Mutating a minibinder against Nosema coiled-coil domain-containing protein 94

The target is coiled-coil domain-containing protein 94 from Nosema, or possibly one domain of it.

Target sequence: MQSKGRKKSSYAPHSVRFATPFTIKCTKCGEYIVKNKRHNALKEVAVGEAFHDVQSFRFYIKCVNCKITMSIKTKPEWGEYVTEIGCVRVDKAQSEILESKESARDSLIEYEKELEALKKDVYSIMDSENYL

Starting binder sequence: SEEERKEMLEELRKYGPNFLKYFLNMLDNIDPPDEDMEKEKKKFKKAFKKAYEEGLETLDPEKFYKEFNKLFDKMEDFLSDDDDDDS

Structure prediction before any mutation:
């Protein structure tokens, strides 16, 4: 990984790999972005919103379906994130349902990877002259 | 003044846990470009906790905010993938 120097002005907008801190819903198309899913985001300082000199940041992400820009902002005084533009936070009960569906999907994907790895191991054994 | 210092200590007690939460949330929600996150996270958490406890123990909230801002800047460097010169 390349390392690059940073100046104090490096609070300028830049890309980060951002995990959504809660489940959100796009206000235009209704698509859900489930908590903890990683997205490319533009991160910038939320100018004028520092608390005791602790900077507040804004994250812009694109809706996965309709591509509108959504924003999420940090609140250092609360230690929390809040939605700002283009999205709303999904209530806890519905978020848990969506997270369970996502977790089940991830488990199936992991199982399929394990099955594929097992097939590869079996083929490796069958290719070896020392079969058993 | 003593009254200002006392008020700053009360604010440190009130908001210090929120600043720790904020610090940890940034570490959890932004992937670093290339590092094992758990070891570095533990270092940052320990340093923040030490600064918080020292601020309360020494009754010196200004020192806490100075150390917190230094730790915050280091965290931002850790989470960023694009630095020209940080010396």
């Amino acid at each position: 990984m390349q390392s690059k120097g940073r100046k104090k002005s490096s609070y300028a907008p830049h890309s980060v790999r951002f995990a959504t801190p809660f489940t959100i819903k796009c206000t235009k198309c209704g698509e859900y972005i489930v908590k903890n899913k990683r997205h490319n985001a533009l991160k910038e300082v939320a100018v004028g919103e520092a608390f005791h000199d602790v900077q507040s940041f804004r994250f812009y992400i694109k809706c996965v379906n309709c591509k509108i820009t959504m924003s999420i902002k940090t609140k250092p005084e609360w230690g929390e994130y809040v939605t700002e533009i283009g999205c709303v936070r999904v209530d806890k009960a519905q978020s848990e349902i969506l997270e369970s569906k996502e977790s089940a999907r991830d488990s199936l994907i992991e199982y399929e990877k394990e099955l594929e790895a097992l097939k590869k191991d079996v083929y490796s054994i069958m290719d070896s002259e020392n079969y058993l | 003044s003593e009254e200002e210092r006392k008020e700053m200590l009360e604010e440190l007690r009130k908001y210090g846990p929120n600043f720790l939460k904020y610090f940890l949330n940034m570490l959890d929600n932004i992937d670093p470009p290339d590092e094992d996150m758990e070891k570095e996270k533990k270092k940052f958490k320990k340093a923040f906790k030490k600064a918080y406890e020292e601020g309360l123990e020494t009754l010196d909230p200004e020192k806490f905010y100075k150390e917190f801002n230094k730790l915050f800047d280091k965290m931002e460097d850790f989470l960023s993938d694009d630095d020209d010169d940080d010396s």

All structures here are models, and every effect on binding is a prediction that no experiment has tested.

Candidate 1 changes binder Glu57 to Lys, in helix 2. Taken alone, this variant is predicted to bind more tightly than the starting design. Neither side chain stays in touch with the target, so direct contacts do not explain the gain. Elsewhere, binder Phe23 replaces Phe68 against target Val54. Lys57 is kept, and this candidate becomes the running best.

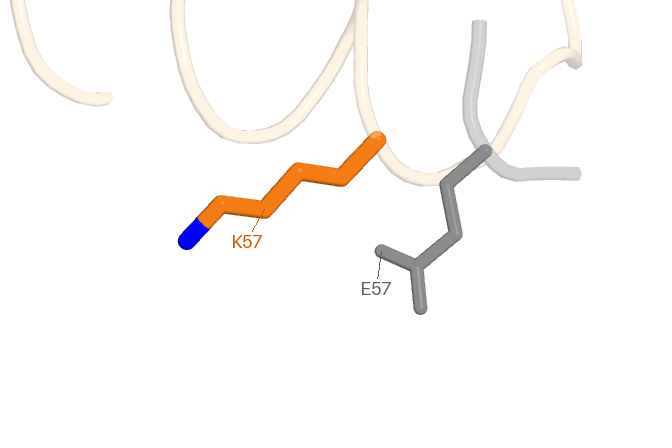
Binder Glu57 to Lys, with the old side chain gray and the new one orange; target residues, blue in these close-ups, are too distant to appear here. Each close-up shows one of several predicted models, with close polar atoms joined by dashes; the text goes by what most predictions agree on, which may be fewer bonds.

Candidate 2 changes binder Phe19 to Ile in helix 1 and Glu76 to Phe in helix 3. Predicted binding holds about steady. Ile19 keeps target Phe51 and Pro76 but no longer reaches Val54. Glu76 had a salt bridge to target Lys43 and touched Ser10 and Phe57, whereas Phe76 only leans against Lys43. The binder repositions, bringing its Tyr65 to target Phe51 and its Asn69 to target Asp53, which may offset the losses. Neither mutation is kept.

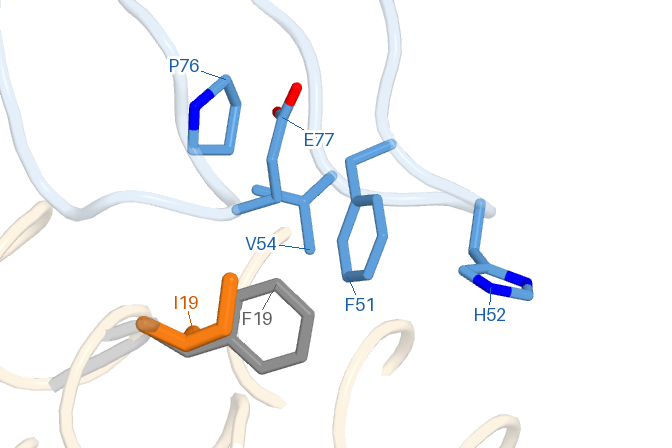
Binder Phe19 to Ile, with target Phe51, His52, Val54, Pro76 and Glu77.

In candidate 3, binder Phe19 to Val and Asn29 to Phe, both in helix 1, make the modeled design bind worse. Of the three target residues that Phe19 covered, the smaller Val reaches only Phe51. Phe29 retains the main-chain bond to target Ala19 and adds contact with Pro21, but its ring cannot make the side-chain hydrogen bonds that Asn made to the backbone of Ala19 and to Tyr81. Either loss could be responsible, and both mutations are dropped.

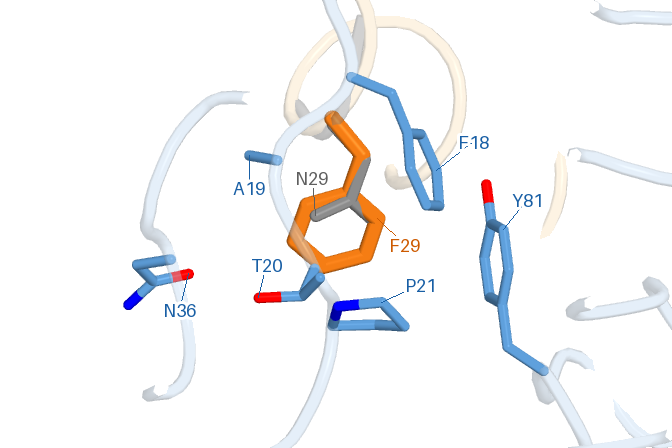
Binder Asn29 to Phe, with target Phe18, Ala19, Pro21 and Tyr81 among the residues shown.

Candidate 4 carries binder Asn18 to Glu and Lys21 to Asn, in helix 1. Relative to the running best, it is expected to bind far worse, and the model cannot place it reliably on the target. Asn18 had hydrogen-bonded to the backbone of target Glu77 and touched Trp78, while Lys21 formed a salt bridge with target Glu80. Adding an acid and removing a base beside two target glutamates plausibly creates repulsion. The pair is discarded.

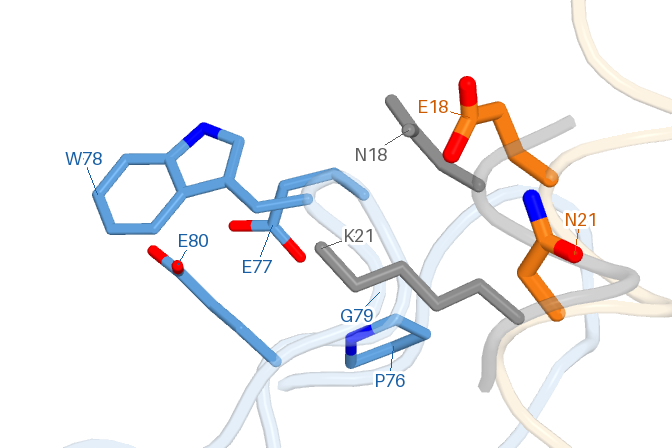
Binder Asn18 to Glu and Lys21 to Asn, with target Pro76 through Glu80.

Candidate 5 makes the binder substitutions Lys21 to Leu and Asn25 to His, which reduce predicted affinity. Leu21 cannot pair with target Glu80 and only grazes Gly79. His25, like the Asn it replaces, makes marginal contact with target Gly79 and Tyr81. The missing salt bridge is the clearest difference, though the His may contribute. The running best stands.

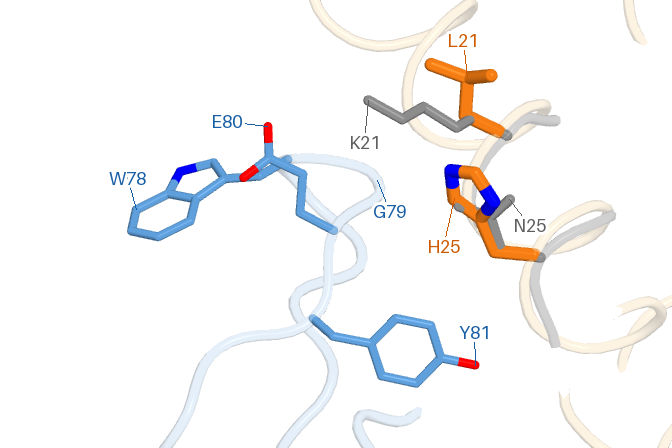
Binder Asn25 to His and Lys21 to Leu, with target Trp78, Gly79, Glu80 and Tyr81.

Candidate 6 changes binder Arg13 to Glu in helix 1 and Asn69 to Ser in helix 3. This variant is predicted to bind more tightly than the running best. Position 13 has no lasting target contact in either form. Asn69 only brushed target Asp53 and Val54, while the shorter Ser hydrogen-bonds to the backbone of Asp53. Binder Phe72 also gains target Val54, and binder Tyr22 gains target Gly79. A closer fit is a reasonable explanation, although the two mutations cannot be separated. Both enter the running best.

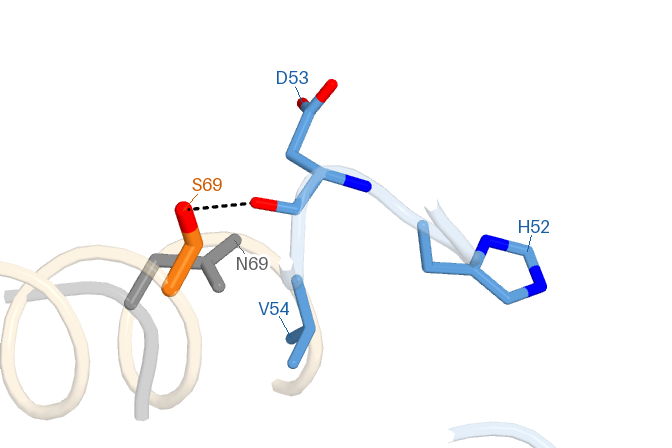
Binder Asn69 to Ser, with target His52, Asp53 and Val54.

Candidate 7 combines binder Asn29 to Glu with Glu76 to Lys, and predicted binding worsens sharply. Lys76 loses the salt bridge to target Lys43 and the contacts with Tyr11 and Phe57. Glu29 takes up Lys43 instead, abandoning target Phe18, Ala19 and Tyr81. The binder moves, and its Ile30 leaves target Val16 and Lys43. A relocated salt bridge seems a poor exchange for the network around Asn29. Neither mutation is kept.

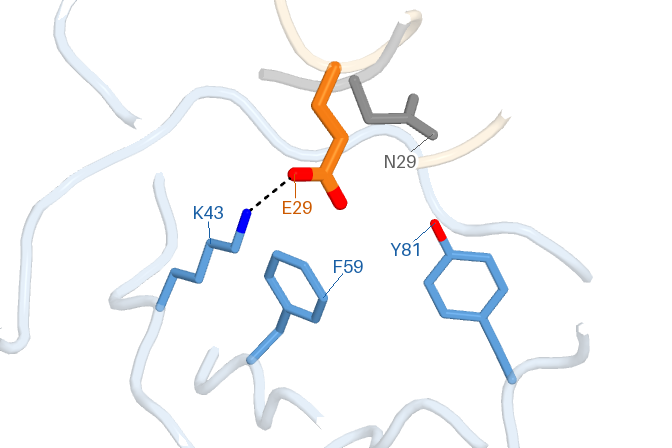
Binder Asn29 to Glu, with the old binder overlaid on the new pose beside target Lys43, Phe59 and Tyr81.

In candidate 8, binder Asp31 to Gly, in the loop after helix 1, and Asp73 to Glu, in helix 3, leave modeled binding about the same. Gly31 gives up the salt bridge to target Arg38 but keeps the main-chain bond to Arg17, and the backbones of binder residues 28 and 31 now accept bonds from Arg38. Glu73 loses the hydrogen bond to target Tyr11. Backbone carbonyls may serve the arginine about as well as a carboxylate. The running best is unchanged.

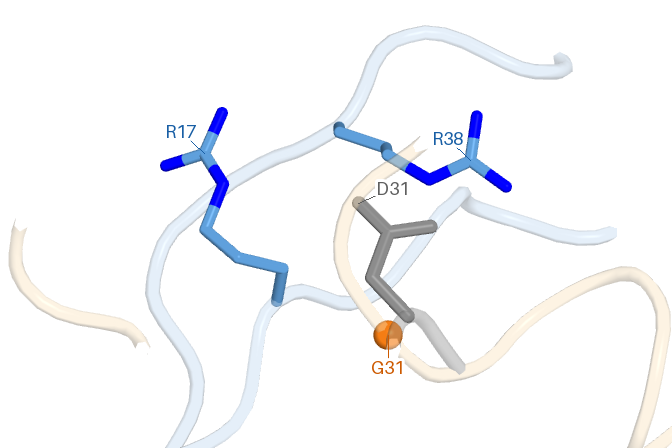
Binder Asp31 to Gly, with target Arg17 and Arg38.

Candidate 9 changes binder Lys21 to Tyr and Tyr22 to Gln. Relative to the running best, it is expected to bind far worse. Tyr21 loses the salt bridge to target Glu80 and a hydrogen bond to the backbone of Trp78. Gln22 preserves the hydrogen bonds to target Thr74 and the Gln55 backbone, but loses the ring's contacts with Val54, Lys75 and Gly79. Helix 3 sheds contacts too. Matching the hydrogen bonds of Tyr22 may not be enough, though the loss of Lys21 clouds that reading. Both mutations are dropped.

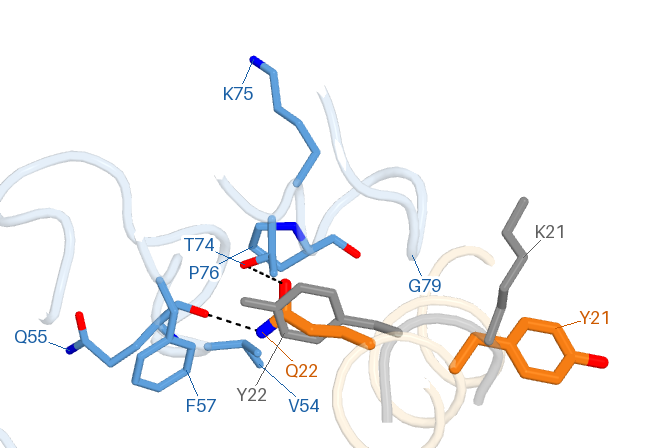
Binder Tyr22 to Gln and Lys21 to Tyr, with target residues including Val54, Gln55, Thr74, Pro76 and Gly79.

Candidate 10 has the substitution Asp84 to Trp, near the end of binder helix 3, and it is roughly neutral for predicted affinity. Asp84 skimmed target Arg6, and Trp84 rests against Lys7. A large ring apparently gains little on this polar, probably mobile stretch. It is not kept.

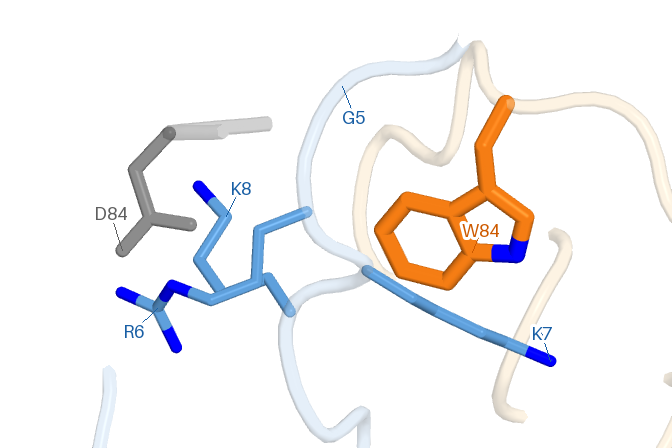
Binder Asp84 to Trp, with the old binder overlaid on the new pose beside target Gly5 through Lys8.

Candidate 11 changes binder Tyr15 to Asp, in helix 1, and Asp31 to Ser. This variant is expected to bind more tightly than the running best. Asp15 keeps target Phe51 but loses Glu77. Ser31 gives up target Arg17 and the salt bridge to Arg38, which now bonds to the backbone of binder residues 28, 29 and 31. Binder Phe68 regains target Val54, while binder Asn29 loses its side-chain bond to target Ala19. The backbone grip on Arg38 may help, but a similar one brought no net gain with Gly31, so the cause is uncertain. Both mutations join the running best.

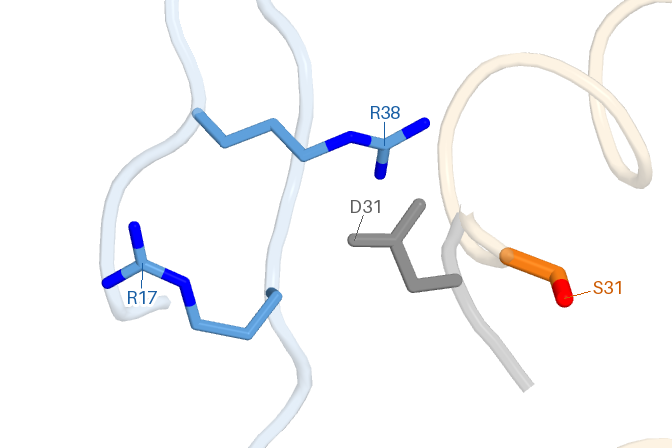
Binder Asp31 to Ser, with target Arg17 and Arg38.

Candidate 12 pairs binder Glu11 to Gln, in helix 1, with Asn29 to Arg, and predicted binding worsens greatly. Position 11 loses only a faint contact with target His52. Arg29 still reaches target Phe18, Ala19 and Tyr81, but its main-chain bonds to Ala19 and Arg38 disappear. The binder settles differently, and its Tyr22 loses target Val54 and the hydrogen bonds to Gln55 and Thr74. The long Arg may be levering helix 1 out of place. Neither mutation is kept.

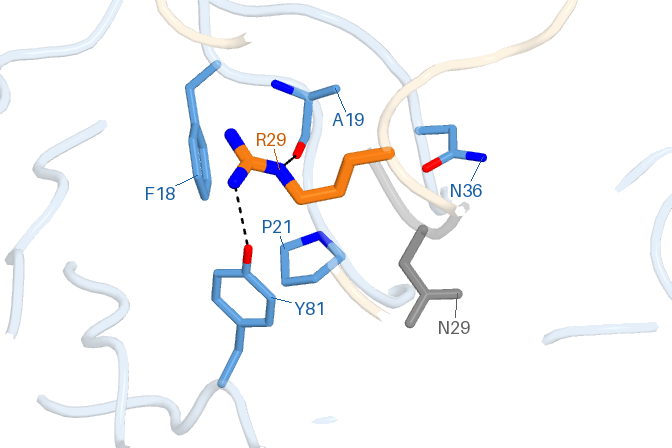
Binder Asn29 to Arg, with the old binder overlaid on the new pose beside target Phe18, Ala19, Pro21, Asn36 and Tyr81.

In candidate 13, binder Leu24 to Phe in helix 1 and Tyr65 to Phe in helix 3 make the modeled design bind far worse. Position 24 stays clear of the target, and Phe65 lies against target His52 just as Tyr did. Binder Phe23 again displaces Phe68 at target Val54. These modest changes do not account for so large a drop. Both mutations are discarded.

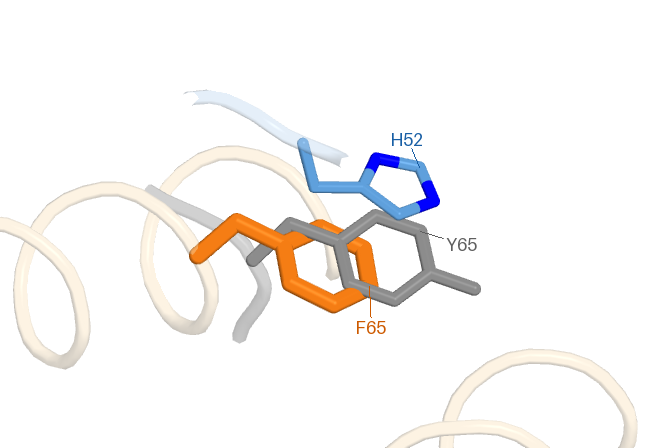
Binder Tyr65 to Phe, with target His52.

Candidate 14 carries binder Pro17 to Ala in helix 1 and Ser80 to Asn in helix 3. Relative to the running best, it is expected to bind about the same. Position 17 remains away from the target. Asn80 exchanges contact with target Ser10 for a hydrogen bond to His14, while binder Tyr22 and Asn25 lose their hold on target Gly79. Gains and losses may cancel, and the running best stands.

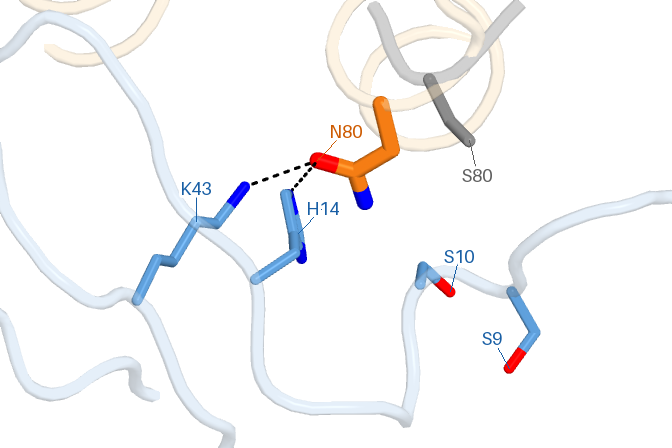
Binder Ser80 to Asn, with target Ser9, Ser10, His14 and Lys43.

Candidate 15 makes the binder substitution Tyr65 to Phe by itself, which greatly reduces predicted affinity. The model finds no dependable arrangement of the complex. Only a hydroxyl has been removed from the ring beside target His52, so this mutation could explain candidate 13 as well. No hydrogen bond from that hydroxyl to the target is seen; it might instead support the binder's own fold. Tyr65 stays.

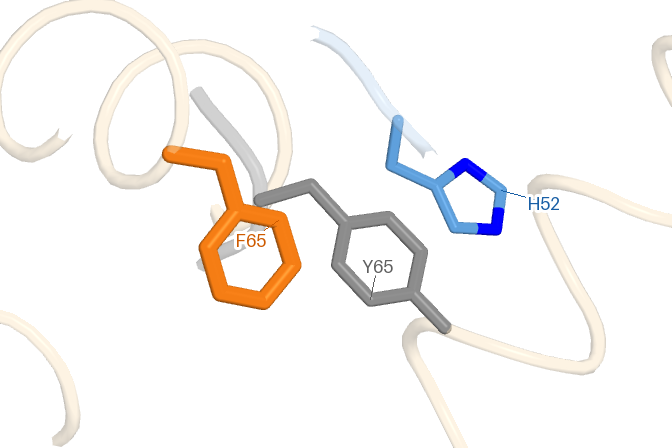
Binder Tyr65 to Phe, with target His52.

Candidate 16 combines binder Tyr65 to Phe with Glu76 to Asp. This variant is predicted to bind less tightly than the running best. Phe65 still meets target His52, and Asp76 keeps both the salt bridge to target Lys43 and the contact with Phe57. The drop is smaller than with Phe65 alone, so Asp76 does not appear to add harm, but the contacts do not show why it might soften the loss. Neither mutation is kept.

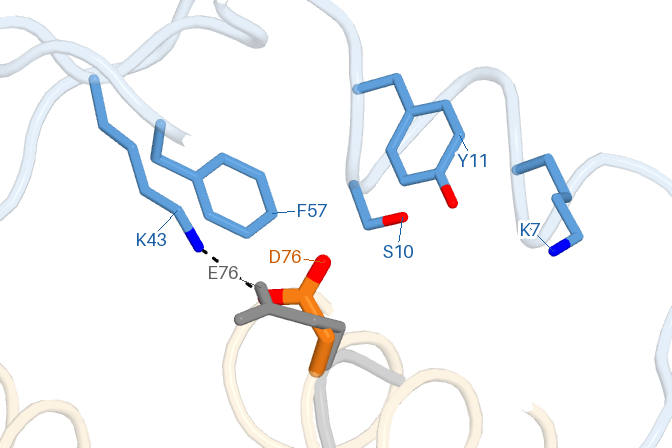
Binder Glu76 to Asp, with target Lys7, Ser10, Tyr11, Lys43 and Phe57.

Candidate 17 changes binder Ile30 to Val, at the end of helix 1, and predicted binding holds about level. Val30 retains target Val16 and Phe59 but falls short of Lys43, and binder Asn29 loses its backbone bond to target Arg38. The two retained hydrophobic contacts seem sufficient. Ile30 stays.

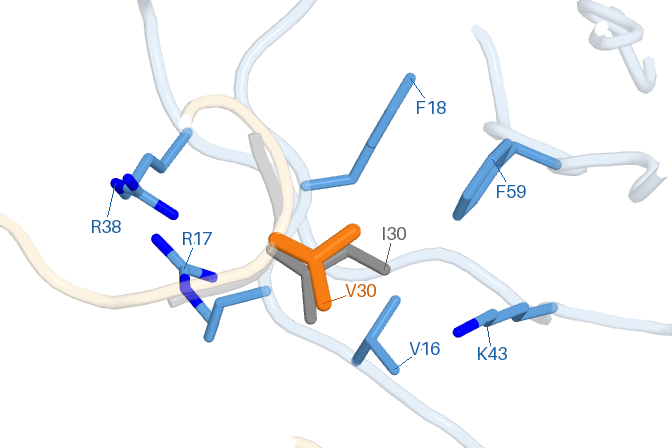
Binder Ile30 to Val, with target residues including Val16, Lys43 and Phe59.

The best design overall is candidate 11, which is predicted to bind far better than the start. It carries Arg13 to Glu, Tyr15 to Asp, Asp31 to Ser, Glu57 to Lys and Asn69 to Ser, and its interface is modeled with confidence.

Final binder sequence: SEEERKEMLEELEKDGPNFLKYFLNMLDNISPPDEDMEKEKKKFKKAFKKAYEEGLKTLDPEKFYKEFSKLFDKMEDFLSDDDDDDS

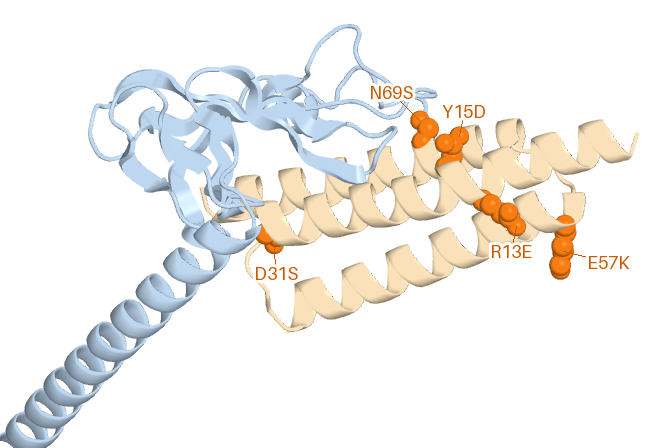
The final complex, with the target pale blue, the binder pale orange and the side chains that differ from the start as orange spheres.

Against this target, the predictions favor a hydrophobic center with well-placed polar groups around it. Binder Phe19, Tyr22, Met26, Phe68 and Phe72 cover target Phe51, Val54, Phe57 and Pro76, with Tyr22 also hydrogen-bonding to target Gln55 and Thr74. Binder position 30 takes Ile or Val against target Val16 and Phe59. The clearest single preference is for Tyr over Phe at binder position 65, beside target His52.

Among the polar positions, where the evidence comes from paired mutations, the predictions favor binder Asn18 and Lys21 facing the acidic stretch from target Glu77 to Glu80, and a compact Asn29 beside target Ala19 and Tyr81. Ser suits binder position 69, near the backbone of target Asp53, and position 31, where the binder's backbone engages target Arg38. An acid at binder position 76 pairs with target Lys43, although that salt bridge seems replaceable. The predictions argue against removing Lys21 or the ring of Tyr22, putting bulk or charge at position 29, and placing like charges opposite the target's Glu77 or Lys43.